Interviewer: The target is a phage protein from Acinetobacter. Its site spans strands, helices and loops, mixing hydrophobic and charged side chains.

Target sequence: MKIKEGGGMEDNKLEPTEIVRGEMGTWTHPVYSKYMNEHLENEEYVSREEWEKFRNHFGVDVVMFWMESSVNSDDWEIMMDDCDITKWDPIAPNGFFLIDINFSEDDAYAIFARNKYESEVA

Starting antibody Fv: VH: QVQLVQSGAEVKKPGSSVKVSCKASGYKFTSYIIHWVRQAPGQGLEWIGVIDSENGKTAYNQKFKGRATITADKSTSTAYMELSSLRSEDTAVYYCARTRRFFGDLNRELSVWGQGTLVTVSS VL: QIQLTQSPSSLSASVGDRVTITCSASSSVDDVYWYQQKPGKAPKAWIYKFGVLASGVPSRFSGSGSGTDYTLTISSLQPEDFATYYCQQDEDDPLTFGGGTKVEIK

Predicted structure:
């Protein structure tokens, strides 16, 4: 469902792309989405080994932040009650780009990647 | 309100065992991994091990292998850590702490901690 | 397993001072976490990997470093910053912490 290129080969590169967050503030990088759908059939848990395969496959570092740990508790409660994280704008660490911002069952999270061969970029 | 509430302080003799409880509330227990960390008086932090509350899988610091046993009870939302063959150097505050299971192995920060349980081992 | 060595083990500083704490890993890690602990309390997550501050942490705190060498810096020390700070790695099991750096008023 997330593959938009008819019959094309999957690009083996995870790169920054335009972010257009949905009405509730969610967004998933299309290359990341395709990989997860094809290689991780159970989305409830991603093991250390599965994350290592992901990082090696794309040549990236990966980091994640939970919204509950990133915003004050009053703002967190409002956004979770409204199911609307459009006001949460997590800051990418130096050299990282967003690949997933979404709800979990009881929180919201943002995942960032950085190309290991571009570690000197701003 | 997310909380980890631990059992009270204990005084034990060398050679005995202690079992510390960690009761979770305010969140879905099986969505998290529970870590155990200790801190001897005036010392730093030492990771003991972890349990996945959903499937019961555990991992231990090799230093404690054979002496530490971590368990969880889904029906009471409680994790337990038992340490056997106690010695005076096991005197410490024992903490439980949680990490989200969903991406637990990606981000292993310990953001919610229990209040700590002082275990004193003396003859 | 990866050992973390913090330096200094303690320091005395005045309000307004710039304070720098180091954390050296025995082998390469992607980054470290930092925790603040006050007496009688459990540690609090303070700085996440890659220098990202936890919620409510003042902007005078920063984390930096790469490879094996990492630094927590307080640009202008405030009275509420007197605590013990620990670094942590999650690159390999067991999870390990630095020995701590106690920041005291002088």
């Amino acid at each position: 469902m997330k593959i938009k290129e008819g019959g094309g080969m999957e690009d083996n590169k995870l790169e920054p792309t335009e972010i257009v967050r949905g009405e509730m503030g969610t967004w998933t990088h299309p290359v990341y989405s395709k990989y997860m759908n094809e290689h991780l059939e159970n989305e409830e848990y991603v093991s250390r080994e599965e994350w290592e395969k992901f990082r090696n496959h794309f040549g990236v570092d990966v980091v994640m932040f939970w919204m509950e740990s990133s915003v004050n508790s009053d703002d967190w409660e409002i956004m979770m009650d409204d199911c609307d994280i459009t006001k949460w704008d997590p800051i990418a660490p130096n050299g990282f780009f967003l690949i997933d911002i979404n709800f979990s069952e009881d929180d919201a999270y943002a995942i960032f990647a950085r190309n290991k061969y571009e570690s000197e970029v701003a | 309100q997310v909380q980890l509430v631990q059992s009270g302080a204990e005084v034990k003799k060398p050679g005995s065992s202690v079992k510390v409880s960690c009761k979770a509330s305010g969140y879905k227990f099986t969505s998290y991994i529970i870590h155990w960390v200790r801190q001897a008086p005036g010392q730093g932090l030492e990771w003991i091990g972890v349990i996945d509350s959903e499937n019961g899988k555990t991992a231990y610091n090799q230093k404690f292998k054979g002496r530490a046993t971590i368990t969880a009870d889904k029906s009471t939302s409680t994790a337990y850590m038992e340490l056997s063959s106690l010695r005076s150097e096991d005197t410490a505050v024992y903490y439980c702490a949680r990490t989200r299971r969903f991406f637990g192995d990606l981000n292993r920060e310990l953001s919610v901690w229990g209040q700590g349980t002082l275990v004193t081992v003396s003859s | 397993q990866i050992q973390l060595t913090q330096s200094p083990s303690s320091l005395s500083a005045s309000v307004g001072d710039r304070v720098t704490i180091t954390c050296s890993a025995s082998s390469s890690v992607d980054d470290v976490y930092w925790y603040q602990q006050k007496p009688g309390k459990a540690p609090k997550a303070w700085i996440y990997k890659f220098g990202v501050l936890a919620s409510g942490v003042p902007s005078r705190f920063s984390g930096s470093g790469s490879g094996t060498d990492y630094t927590l810096t307080i640009s202008s020390l405030q009275p509420e910053d007197f605590a013990t700070y620990y670094c942590q790695q999650d690159e390999d099991d067991p999870l390990t912490f630095g020995g701590g750096t106690k920041v005291e008023i002088k």

Designer: Every structure and outcome here is a prediction, with no measurement behind it. Numbering runs sequentially along each chain, and antibody residues are marked heavy or light.

Interviewer: The first design has D to T at heavy position 105 and F to N at light position 50. The aspartate hydrogen-bonds to target R48's backbone, and the phenylalanine rests on target V63, P93 and F96. Is the binder improved?

Designer: It appears not; predicted binding worsens. No reliable pose emerges, so lost aromatic packing is only a guess, and either edit could be responsible.

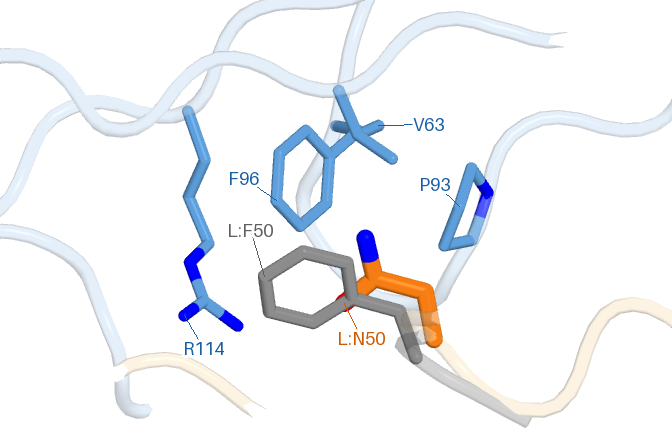
Light F to N at position 50, overlaid on the parent's pose near target V63, P93 and F96, with the old side chain gray, the new orange and the target blue. These views use one predicted model apiece and draw its polar contacts as dashes; some don't hold up in repeat predictions, and the text doesn't count them.

Interviewer: Take F to V at heavy position 103, in CDR-H3, where the ring nestles among target V46, W51, M64, W66, Y109 and I111. Which binds more strongly, this design or the parent sequence?

Designer: The parent, by prediction. The new pose is uncertain, but valine is probably too short for this pocket.

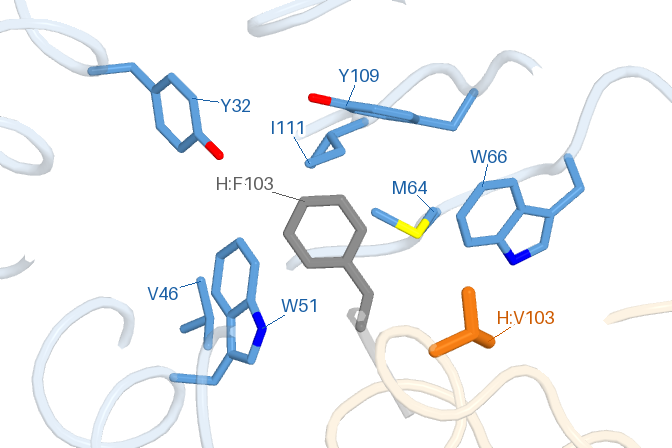
Heavy F to V at position 103, with target W51, M64 and W66.

Interviewer: Heavy R108 sits near another positive charge, target R48. Does R to A at position 108 make a stronger partner?

Designer: No, an equivalent one, as modelled. Alanine makes no lasting contact, and the repulsion it removes apparently costs little.

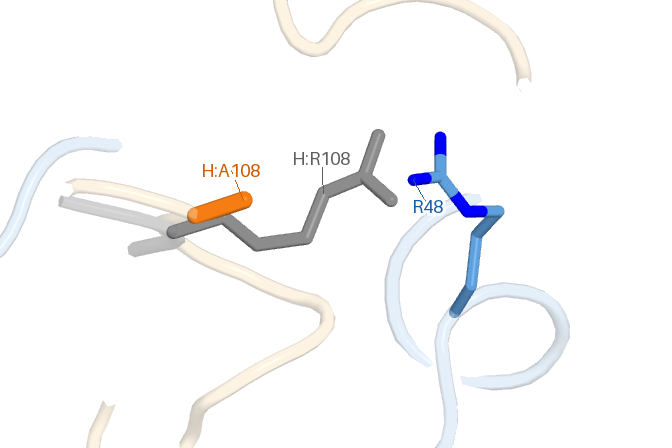
Heavy R to A at position 108, with target R48.

Interviewer: Heavy L106 lies against target W51, V62 and M64. Should L to V at position 106 be avoided?

Designer: Yes, computed binding drops. Valine cannot be placed with confidence, but this hydrophobic patch may need leucine's reach.

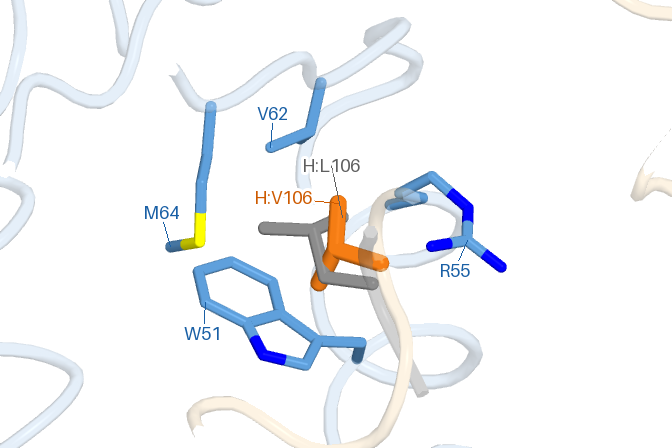
Heavy L to V at position 106, with target W51, V62 and M64.

Interviewer: In CDR-H1, heavy K28 forms a salt bridge with target E105, and heavy Y32 grazes target D106. True or false: K to T at position 28 with Y to E at position 32 outperforms the parent sequence.

Designer: True, in the prediction, and both edits carry forward. Threonine brushes target D106, while glutamate finds no stable partner. Heavy Y27 gains packing against target W76, and light D93 loses its salt bridge to target R48. These contacts don't clearly explain the gain.

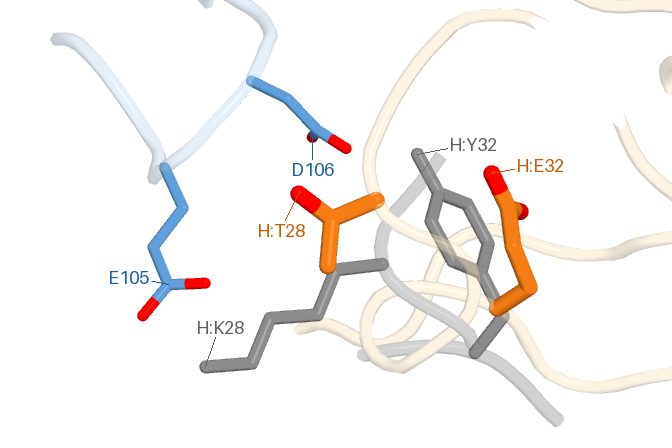
Heavy K to T at position 28 and Y to E at position 32, with target E105 and D106.

Interviewer: Heavy N107 now skims target V63 and M64, and heavy R108 still neighbours target R48. Is N to P at position 107, with R to A at position 108, harmful or helpful?

Designer: Harmful, the prediction suggests. Neither new residue holds a contact. The alanine was neutral alone, so suspicion falls on proline, which may distort the loop.

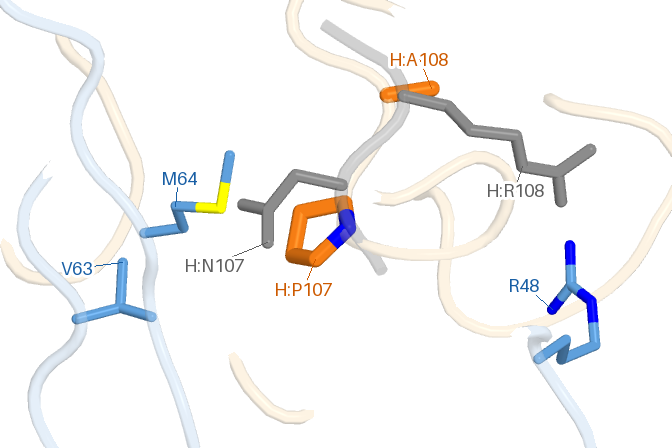
Heavy N to P at position 107 and R to A at position 108, with target R48, V63 and M64.

Interviewer: Heavy R101 lightly touches target Y45. Does R to S at position 101 improve the binder?

Designer: It appears not; expected binding is about the same, so the parent stays. Serine keeps that faint touch, and light Y48 gains a hydrogen bond to target S69's backbone. The arginine seems dispensable.

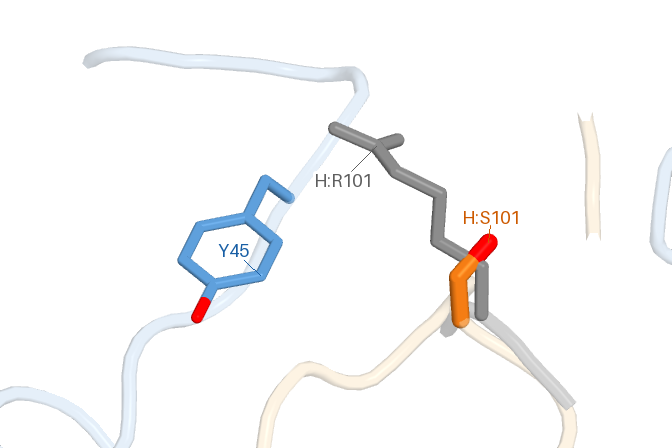
Heavy R to S at position 101, with target Y45.

Interviewer: Heavy F103 currently leans on target V46 and W51, its backbone hydrogen-bonding to the latter. How does F to R at position 103 rank against the parent sequence?

Designer: It is predicted to bind far more strongly and becomes the parent. Arginine keeps that bond, packs against target W51 and M64, and adds hydrogen bonds with the target backbone at E43 and E44. Unlike valine, it probably has the length to pack while reaching polar partners.

Elsewhere, heavy T28 bonds to target E105, heavy L106 reaches target I111, and light D92 pairs with target R48, though heavy Y27 and light E91 lose contacts.

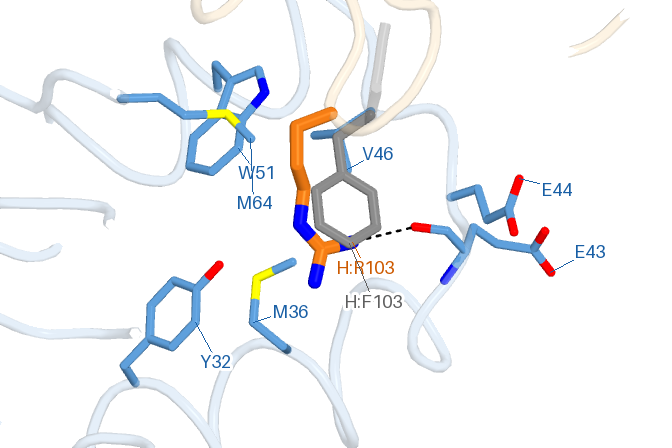
Heavy F to R at position 103, with target E43, E44, W51 and M64.

Interviewer: Heavy D105 holds target R48 by a salt bridge and a hydrogen bond, and light F50 covers target V63, P93, F96 and R114. Does D to W at heavy position 105, with F to Y at light position 50, give a stronger partner?

Designer: No, a far weaker one, as computed. Tyrosine keeps the ring's contacts, but tryptophan merely rests against target R48, and heavy T28 loses its hydrogen bonds. The missing aspartate bonds are the likelier cause.

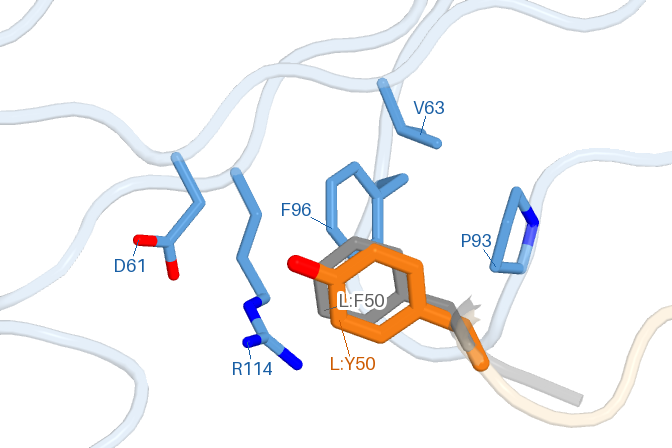
Light F to Y at position 50, with target V63, P93, F96 and R114.

Interviewer: Heavy D105 and light D93 both form salt bridges with target R48. Should D to S at heavy position 105, with D to A at light position 93, be avoided?

Designer: Yes, modelled binding falls. Serine retains the hydrogen bond and packing, but alanine loses touch and both bridges vanish. Charge pairing here appears to matter, though neither edit is isolated.

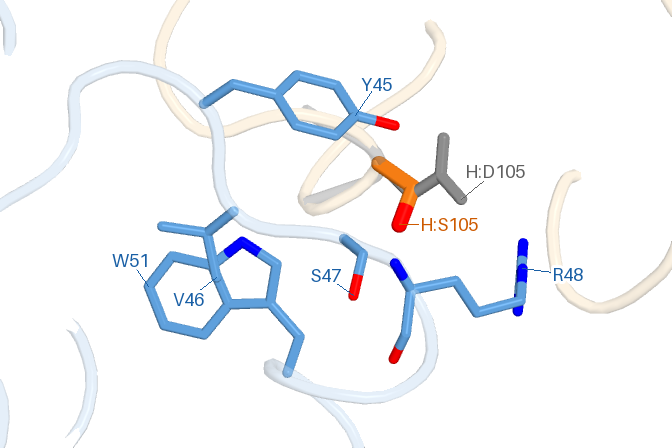
Heavy D to S at position 105, with target S47 and R48.

Interviewer: Heavy R100 lies on target W66 and forms salt bridges with target E68 and D107. Heavy G104 grazes target E44, Y45 and V46. True or false: R to K at position 100 with G to E at position 104 beats the parent sequence.

Designer: False; it is predicted to do far worse. Lysine preserves arginine's contacts and glutamate meets target Y45, but heavy R103 loses its bond to target E43, and heavy T28's bonds go too. Replacing a flexible glycine beside an acidic target loop may be the problem, although lysine could contribute.

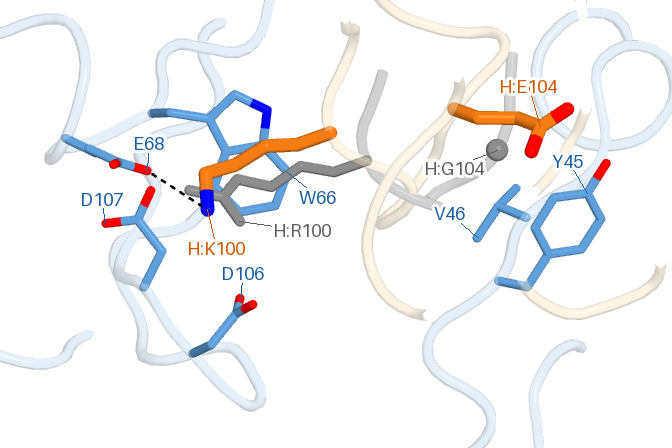
Heavy R to K at position 100 and G to E at position 104, with target Y45, W66, E68 and D107.

Interviewer: Light V52 sits against target F65 and P93. Is V to I at position 52 harmful or helpful?

Designer: Neither, by prediction, so valine stays. Isoleucine touches the same residues, while light F50 slips off target R114. The extra carbon seems to add little.

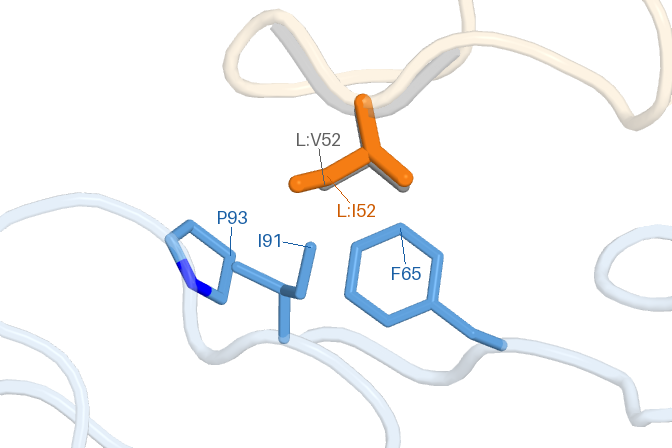
Light V to I at position 52, with target F65 and P93.

Interviewer: Light D30 has no consistent contact, and light F50 covers target V63, P93, F96 and R114. Is the binder improved by D to E at position 30 with F to Y at position 50?

Designer: It appears so; predicted binding rises, and this becomes the parent. Glutamate just reaches target R55 and V62, and tyrosine keeps all but target R114. Attraction to target R55 might help, but neither edit can be credited alone.

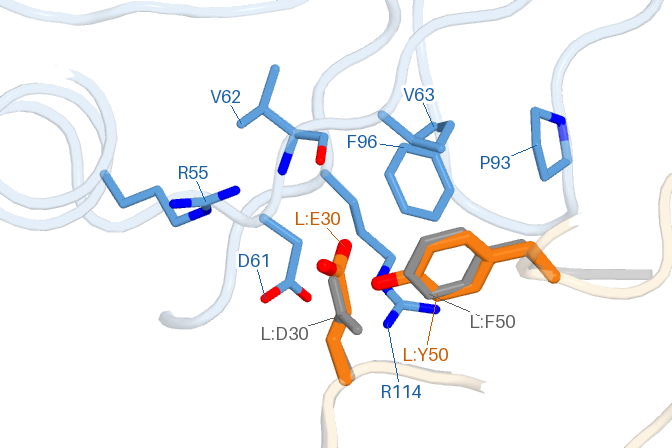
Light D to E at position 30 and F to Y at position 50, with target R55, V62, V63, P93 and F96.

Interviewer: Heavy R101 now rests on target Y45, and light E30 brushes target R55 and V62. How does R to M at heavy position 101, with E to F at light position 30, rank against the parent sequence?

Designer: The parent is expected to bind more strongly. Methionine still meets target Y45 and phenylalanine lies against target R55, but heavy D105 loses its salt bridge and light S55 its bond to target V71. Those losses may outweigh the new packing.

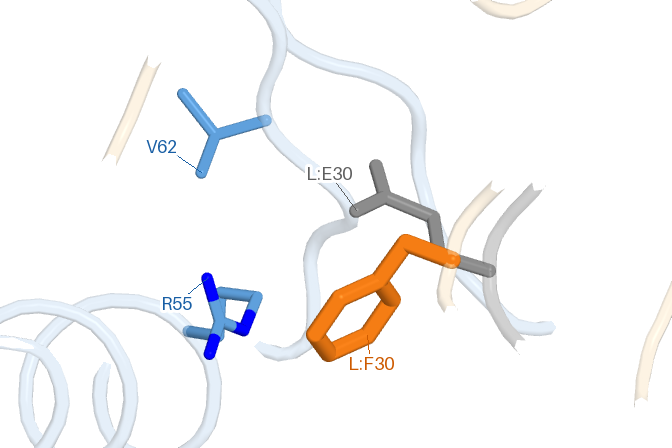
Light E to F at position 30, with target R55 and V62.

Interviewer: Which design is best overall?

Designer: The one carrying heavy T28, E32 and R103 with light E30 and Y50. It is predicted to bind far better than the start, with a confidently modelled interface.

Its sequence: VH: QVQLVQSGAEVKKPGSSVKVSCKASGYTFTSEIIHWVRQAPGQGLEWIGVIDSENGKTAYNQKFKGRATITADKSTSTAYMELSSLRSEDTAVYYCARTRRFRGDLNRELSVWGQGTLVTVSS VL: QIQLTQSPSSLSASVGDRVTITCSASSSVEDVYWYQQKPGKAPKAWIYKYGVLASGVPSRFSGSGSGTDYTLTISSLQPEDFATYYCQQDEDDPLTFGGGTKVEIK

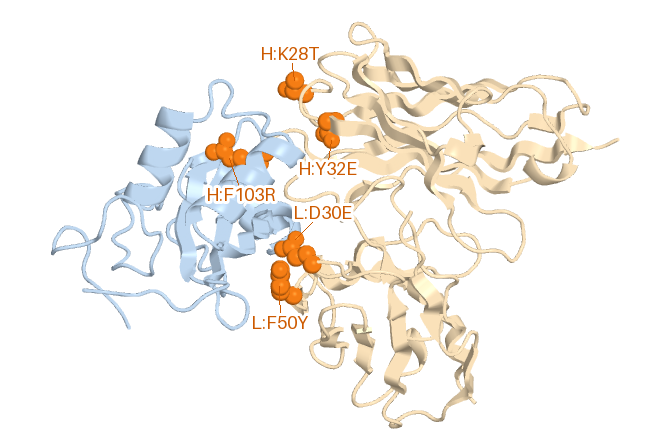
The final complex, with the target pale blue, the binder pale orange and the changed side chains as orange spheres.

Interviewer: What does this target want from a binder?

Designer: The predictions favor an interface centred on CDR-H3. Heavy position 103 does best with arginine, offering both packing and hydrogen bonding, and heavy position 106 prefers leucine's length. Heavy R100 pairs with target E68 and D107, heavy F102 covers target M64, W66 and Y109, and acidic heavy D105, light D92 and light D93 engage target R48. Around target P93, the predictions favor an aromatic ring at light position 50 and valine or isoleucine at light position 52.

They argue against valine at heavy positions 103 and 106. Less certainly, since those edits come in pairs, they disfavor proline at heavy position 107, glutamate at heavy position 104, and removing the acids around target R48.